# Side-chain preferences of a minibinder against ClpS

The target is the ATP-dependent Clp protease adapter protein ClpS from Actinomycetota.

Target sequence: MPTTLEPTQVAEPAADERVAEDHPWIVLVWNDPVNLMSYVTFVLQKLFGYSLEKATELMLDVHQKGRAVVANGTREQAEMHVFRLHEHGLWATMEKDGQDG

Starting minibinder: DFDDEAVERMQRQSGNGRVDFDAFLDMIQLNIDFIAGLRAAGTVDRRAVRSFIRTLRELFRRMPGPSRSDRRRFERQMRRLEELIR

Folding the sequences together gives this model.
Amino acid sequence: MPTTLEPTQVAEPAADERVAEDHPWIVLVWNDPVNLMSYVTFVLQKLFGYSLEKATELMLDVHQKGRAVVANGTREQAEMHVFRLHEHGLWATMEKDGQDG
Amino acid sequence: DFDDEAVERMQRQSGNGRVDFDAFLDMIQLNIDFIAGLRAAGTVDRRAVRSFIRTLRELFRRMPGPSRSDRRRFERQMRRLEELIR
């Protein structure tokens, strides 16, 4: 494949599977009426490097499904992502995938 | 429905039941600055912005306890948005 959009994460090893060990944290953006939809798309492109098409898809998930997973990583990476999302005025949280069990 | 959840979230984040209006208004300002850039580029979606204004006014109306300064800043922001889609 010519292009390497890490972004979509080769669907097969979905973020969920990969976070089980090294990158157990996911970052969620929640639907928030304070932000224009196109602004959300812009922020996702700016912070995560997504294509317009992917950022739009995630934004539509936020709008239509109430939330979207926008990143995954170590705890420190997720904390940084949440901090940057908050700096841009988006409602974001992080959680450990796989929960404590 | 989720507007109510957003208001409750903002109230809970303060830890004492107060809405953090500075944070709310700062978030609106980020959107205004973005929209101003779209207008300068000739790509503003006027219907989307008009709907956005309506939503923000509804949300602000539900928020308890804005100061007079909070209300004046909010109204200036709404006027600015309306100017951007004129």
């Amino acid at each position: 494949m010519p292009t390497t959009l890490e972004p979509t994460q080769v669907a097969e090893p979905a973020a969920d599977e990969r976070v089980a060990e090294d990158h157990p944290w996911i970052v969620l953006v929640w639907n928030d009426p304070v932000n224009l939809m196109s602004y959300v798309t812009f922020v996702l492109q700016k912070l995560f490097g997504y294509s317009l098409e992917k950022a739009t898809e995630l934004m539509l998930d936020v709008h239509q499904k109430g939330r979207a997973v926008v990143a995954n990583g170590t705890r420190e990476q997720a904390e940084m992502h949440v901090f940057r999302l908050h700096e841009h005025g988006l409602w974001a949280t992080m959680e450990k995938d796989g929960q404590d069990g | 429905d989720f507007d109510d959840e957003a208001v409750e979230r903002m109230q809970r984040q303060s830890g004492n039941g107060r809405v953090d209006f500075d944070a709310f208004l700062d978030m609106i300002q980020l959107n205004i600055d973005f929209i101003a850039g779209l207008r300068a580029a000739g790509t503003v979606d006027r219907r989307a912005v008009r709907s956005f204004i309506r939503t923000l006014r509804e949300l602000f109306r539900r928020m308890p306890g804005p100061s007079r300064s909070d209300r004046r800043r909010f109204e200036r922001q709404m006027r600015r948005l309306e100017e951007l889609i004129r």

All structures and outcomes described here are model predictions rather than experimental findings.

## Around the target's V34 loop and Y39 helix

The first variant carries N31F. Binder N31, on helix 2, hydrogen-bonds to target N35 and the backbone of V34 and L36, and rests against N35 and Y39. The variant ranks far lower than the starting design, which remains the incumbent. No reliable binding pose emerges, plausibly because phenylalanine adds bulk and cannot replace the amide's hydrogen bonds.

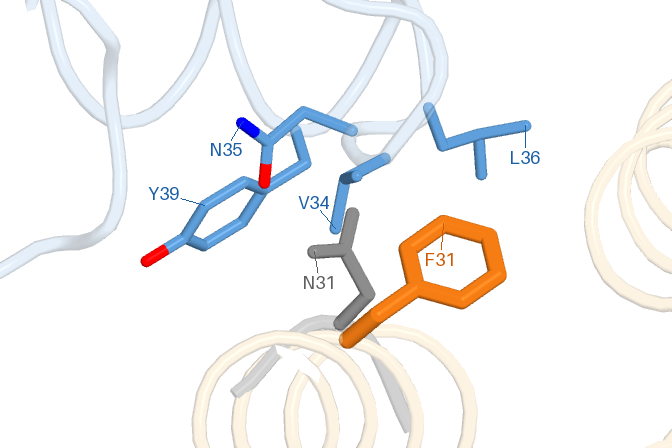
N31F overlaid on the incumbent's pose, with the old side chain gray, the new one orange and target V34, N35, L36 and Y39 blue. Each close-up shows one of several predicted models, with close polar atoms joined by dashes; some don't hold up in repeat predictions, and the text doesn't count them.

On binder helix 3, F52I replaces a ring that lies against target V34, N35 and L36. It underperforms the incumbent severely in silico. The binder cannot be placed with confidence, suggesting that a shorter, branched side chain covers this loop poorly.

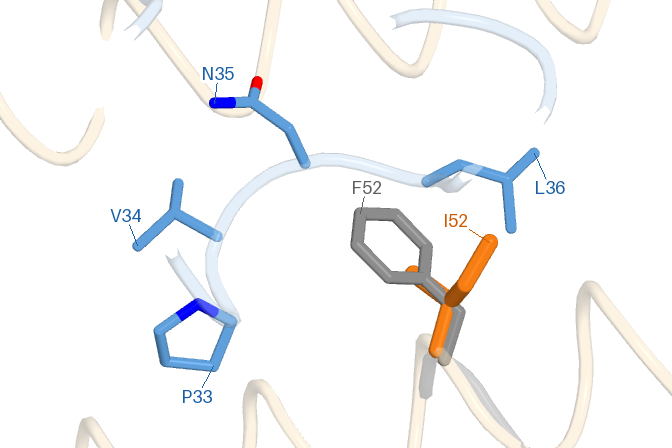
F52I overlaid on the incumbent's pose, with target P33, V34, N35 and L36.

Binder L38, which only grazes target S38, changes shape in L38I. This variant ranks lower. Isoleucine makes no lasting contact with the target, and its branching near the backbone may suit helix 2 less well.

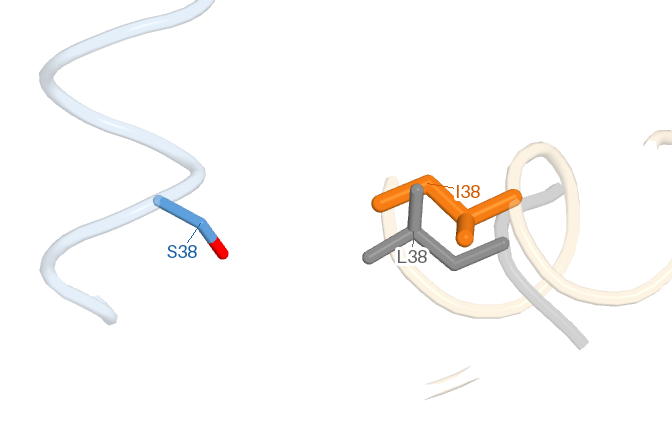
L38I beside target S38.

F34H alters the binder ring that sits against S38, Y39 and F42 on a target helix. The variant ranks far below the incumbent. Histidine keeps those neighbours and adds hydrogen bonds to S38 and the Y39 backbone, so the contacts do not explain the loss.

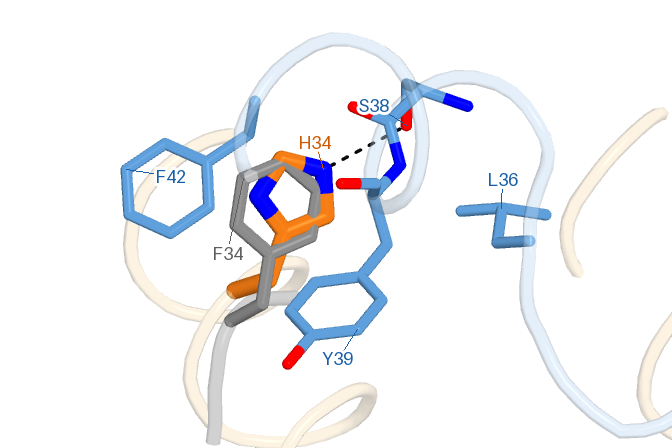
F34H with target L36, S38, Y39 and F42.

## The margins near target P33 and L36

In binder helix 1, D3T replaces an aspartate that brushes target P33. It outperforms the starting design in silico and becomes the incumbent. Threonine has no persistent target contact, so the benefit may be indirect, perhaps through altered charge or conformation near the start of the helix.

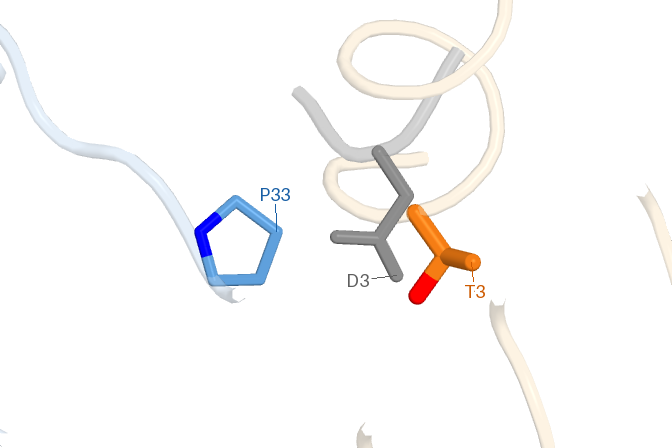
D3T near target P33.

A48L enlarges a residue of binder helix 3 that lies just within reach of target L36. The ranking is much lower. Leucine's contact with L36 is equally marginal, which leaves the drop unexplained, although crowding within the binder is possible.

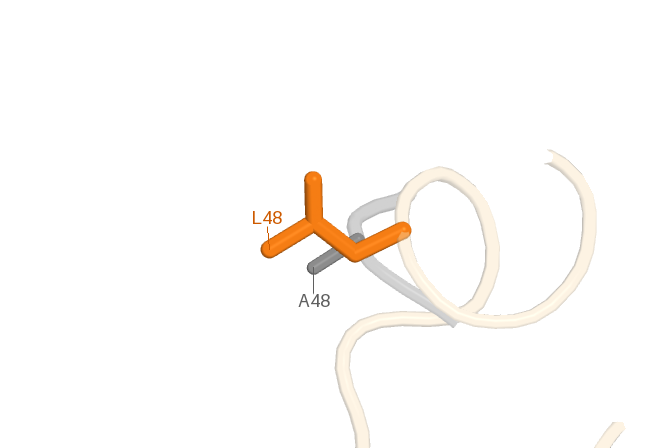
A48L, with no target residue close enough to be drawn.

## The surface from target V34 to F42

F34I puts an aliphatic side chain in place of the binder ring facing target S38, Y39 and F42. In silico it underperforms by a wide margin. The prediction yields no dependable pose, and isoleucine probably lacks the reach and flat face that this helical patch favors.

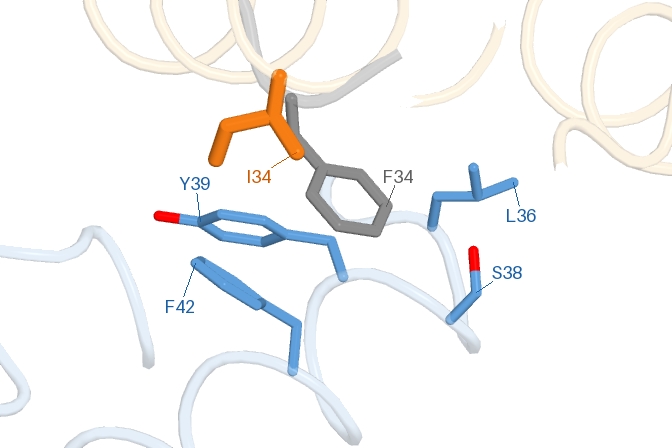
F34I overlaid on the incumbent's pose, with target L36, S38, Y39 and F42.

F52Y adds a hydroxyl to the binder ring covering target V34, N35 and L36. The variant ranks higher, making D3T+F52Y the incumbent. Tyrosine stays against V34 and L36 and hydrogen-bonds to the V34 backbone. Loops often leave backbone groups unpaired, and satisfying one here may outweigh the accompanying loss of the salt bridge between binder R9 and target D32.

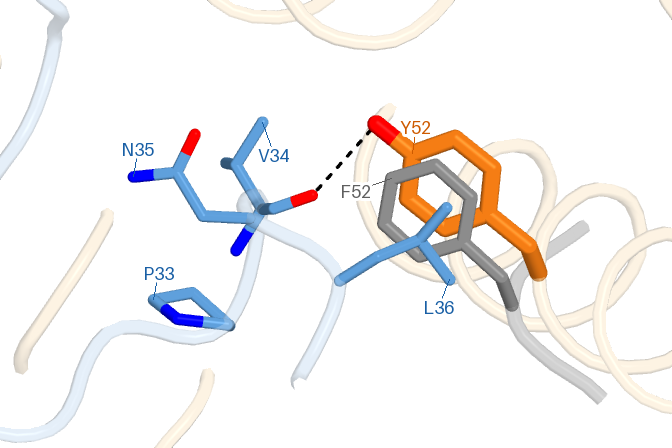
F52Y with target P33, V34, N35 and L36.

Binder I35, on helix 2, leans on target L36, and I35L swaps it for its isomer. The ranking is essentially unchanged, so I35 stays. Leucine meets the same residue, suggesting that either hydrophobic shape serves.

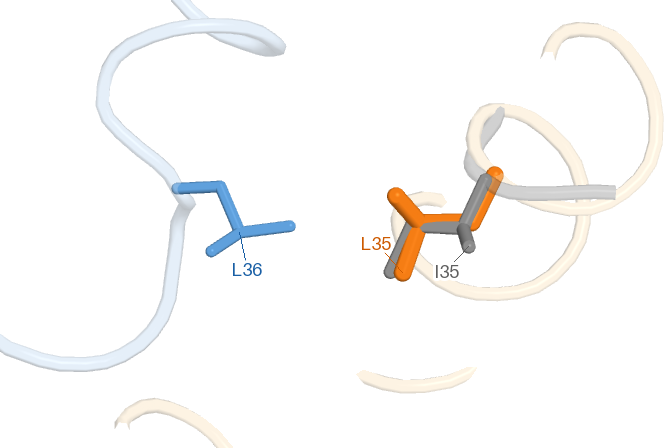
I35L beside target L36.

F34H is now made in D3T+F52Y, where the binder's phenylalanine still meets target S38, Y39 and F42. It ranks level with the incumbent and is not kept. Histidine retains that packing and hydrogen-bonds to S38 and the backbone of S38 and Y39. Elsewhere, binder R9 regains its salt bridge to target D32, binder L30 reaches target Y39, and binder N31 bonds to the target's V34 backbone. The cost of histidine thus appears to depend on the surrounding design.

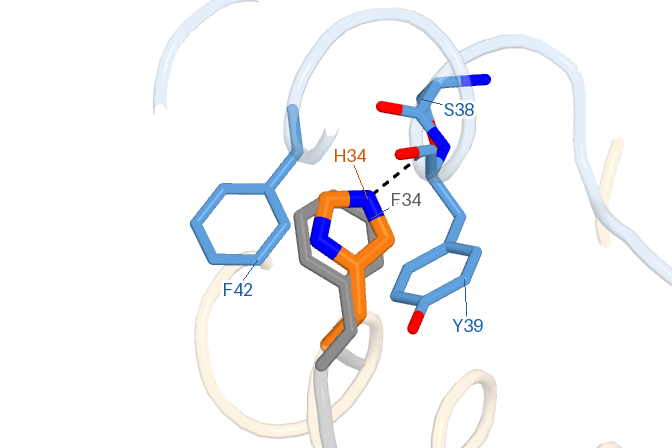
F34H with target S38, Y39 and F42.

## Around target D32, P33 and H88

T55L replaces a threonine on binder helix 3 that skims target P33. The variant performs comparably, and the incumbent stands. Leucine also only skims P33, so its extra hydrophobic surface probably goes unused. Binder R9 gains a hydrogen bond to the backbone of target N31, and binder Q13 meets target W91, without evident benefit.

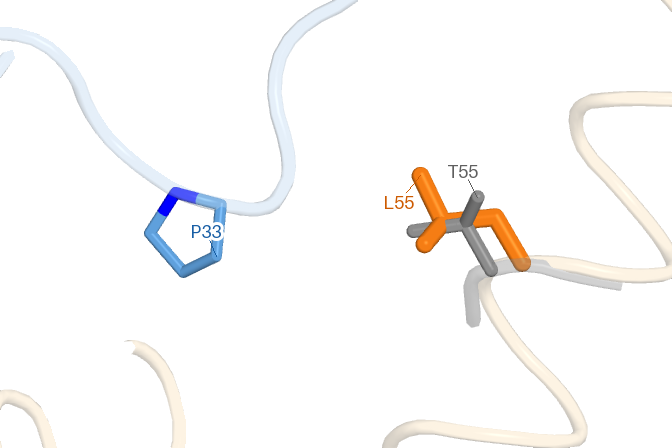
T55L near target P33.

L30P places proline in binder helix 2, where leucine rests on target H88. This variant underperforms in silico. Proline contacts target Y39 instead, and the decline may reflect both the lost H88 contact and proline's inability to donate a helical backbone hydrogen bond.

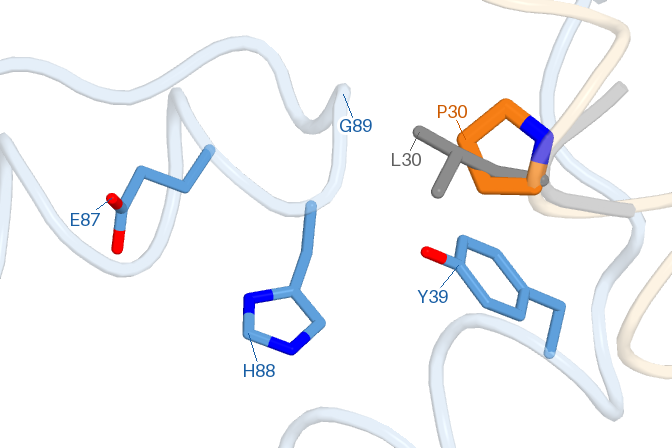
L30P with target Y39, E87, H88 and G89.

Near the binder's N-terminus, F2S removes a ring lying over target D32 and P33. It ranks alongside the incumbent, which is retained. Serine holds no stable contact with the target, implying that the ring contributes little.

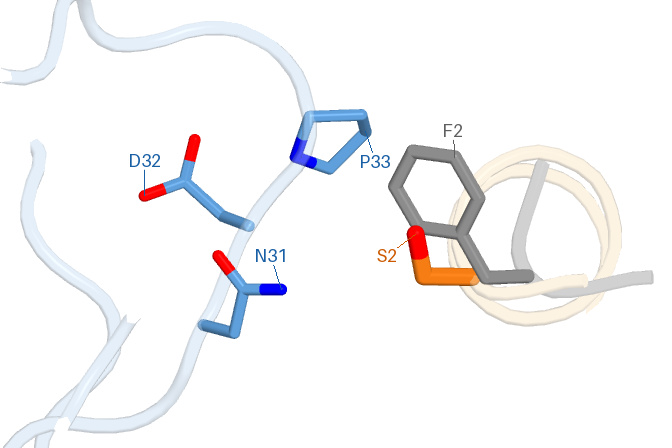
F2S with target N31, D32 and P33.

M27R introduces a charge on binder helix 2, where methionine touches target V34 and G89. It outperforms the incumbent in silico, and D3T+M27R+F52Y is carried forward. Arginine preserves those contacts while adding a salt bridge to target D32 and a hydrogen bond to the G89 backbone, and binder R9 also pairs with D32 again. Arginine's aliphatic stem likely stands in for methionine while its charged tip engages the nearby oxygens.

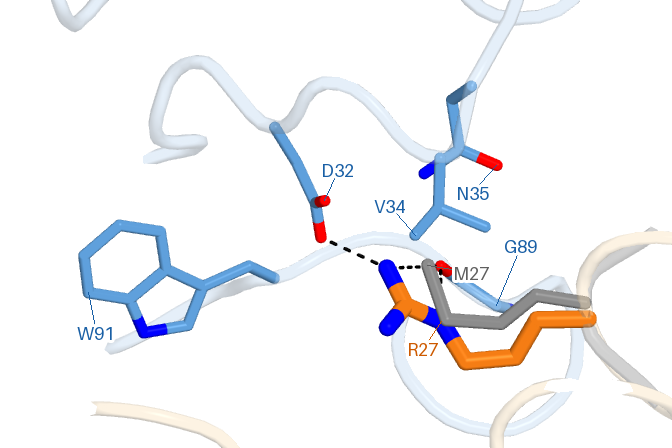
M27R with target D32, V34, N35, G89 and W91.

F2E puts an acid in place of the binder phenylalanine, which now contacts target N31, D32 and P33. The ranking hardly moves, and F2 stays. Glutamate exchanges that packing for a hydrogen bond to target N31. Together with the serine result, this points to a permissive position.

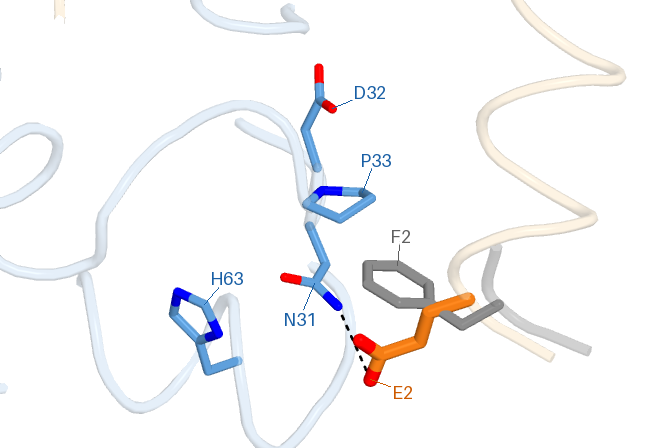
F2E with target N31, D32, P33 and H63.

## The binder's aromatic residues facing target V34 and Y39

Y52V shortens the binder tyrosine that covers target V34, N35 and L36 and bonds to the V34 backbone. The variant ranks lower. Valine reaches only L36, although binder L56 now meets target V34. As with isoleucine, a branched aliphatic residue seems a poor substitute for the ring, and here the hydrogen bond is lost too.

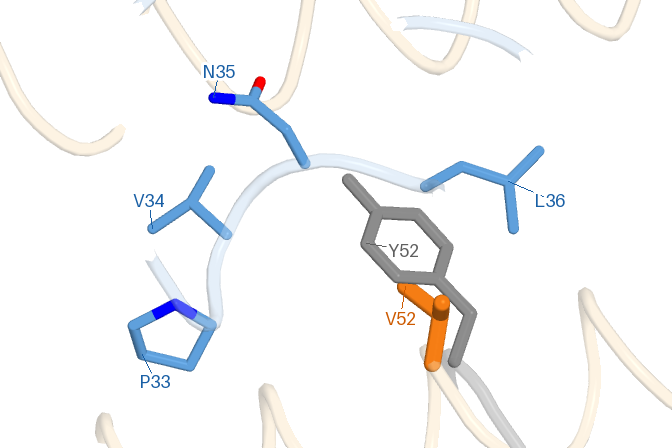
Y52V with target P33, V34, N35 and L36.

Y52W enlarges the same binder residue over target V34, N35 and L36. It performs on a par with the incumbent, so tyrosine is retained. Tryptophan reproduces the packing and the V34 backbone hydrogen bond, while binder L59 gains contact with target V34. The site appears to favor an aromatic ring bearing a donor, whether hydroxyl or indole NH.

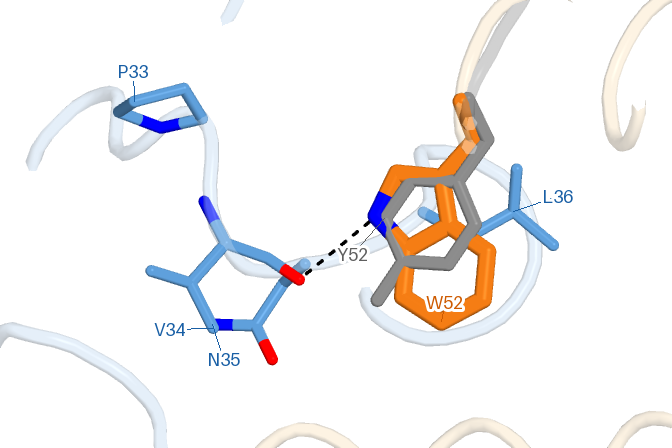
Y52W with target P33, V34, N35 and L36.

On binder helix 2, F24L trims another ring that touches target V34. The two designs rank about equally, and the mutation is not adopted. Leucine maintains the contact, so hydrophobic character is probably sufficient here.

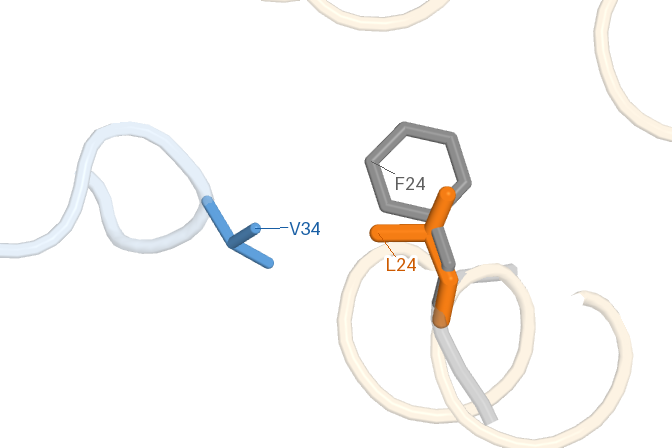
F24L beside target V34.

In D3T+M27R+F52Y, F34H again replaces the binder ring set against target S38, Y39 and F42. The result is roughly a tie, leaving the incumbent in place. Histidine keeps the packing and bonds to S38 and the backbone of S38 and Y39, while binder L30 gains contact with target Y39. In this background, the hydrogen bonds may just offset the cost of burying a polar ring, though similar contacts do not suffice in the starting design.

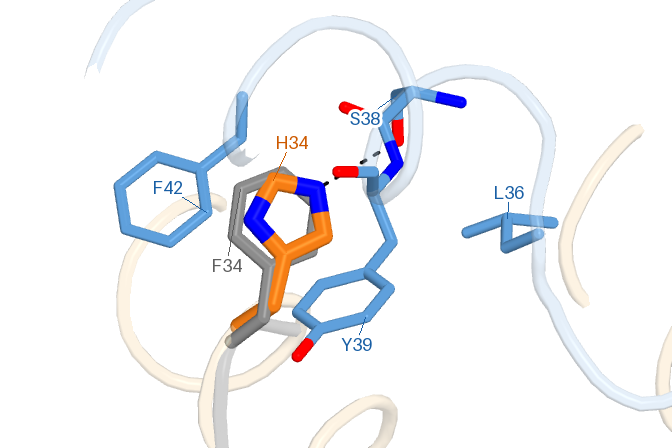
F34H with target L36, S38, Y39 and F42.

## The interface as a whole

The best design is D3T+M27R+F52Y, which ranks far higher than the start and has a confidently predicted interface.

Final sequence: DFTDEAVERMQRQSGNGRVDFDAFLDRIQLNIDFIAGLRAAGTVDRRAVRSYIRTLRELFRRMPGPSRSDRRRFERQMRRLEELIR

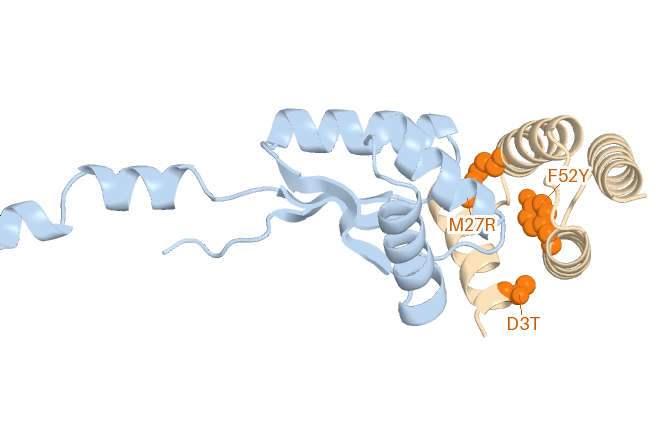
The final complex, with the target pale blue, the binder pale orange and the side chains of D3T+M27R+F52Y as orange spheres.

The predictions favor a binder that combines packing with hydrogen bonds along the target loop from D32 to L36. On the binder, this means asparagine at position 31 for target N35 and the L36 backbone, tyrosine or tryptophan at 52 for the target's V34 backbone, and arginine at 27 for target D32 and G89. Against the target's Y39 helix, binder position 34 favors a ring, with phenylalanine more dependable than histidine.

Around this core, the preferred binder residues are threonine at 3, leucine at 30 and 38, and alanine at 48. Positions 24 and 35 accept leucine, and positions 2 and 55 tolerate the substitutions tried. The predictions disfavor phenylalanine at 31, branched aliphatic replacements for the rings at 34 and 52, proline at 30, isoleucine at 38 and the bulk of leucine at 48.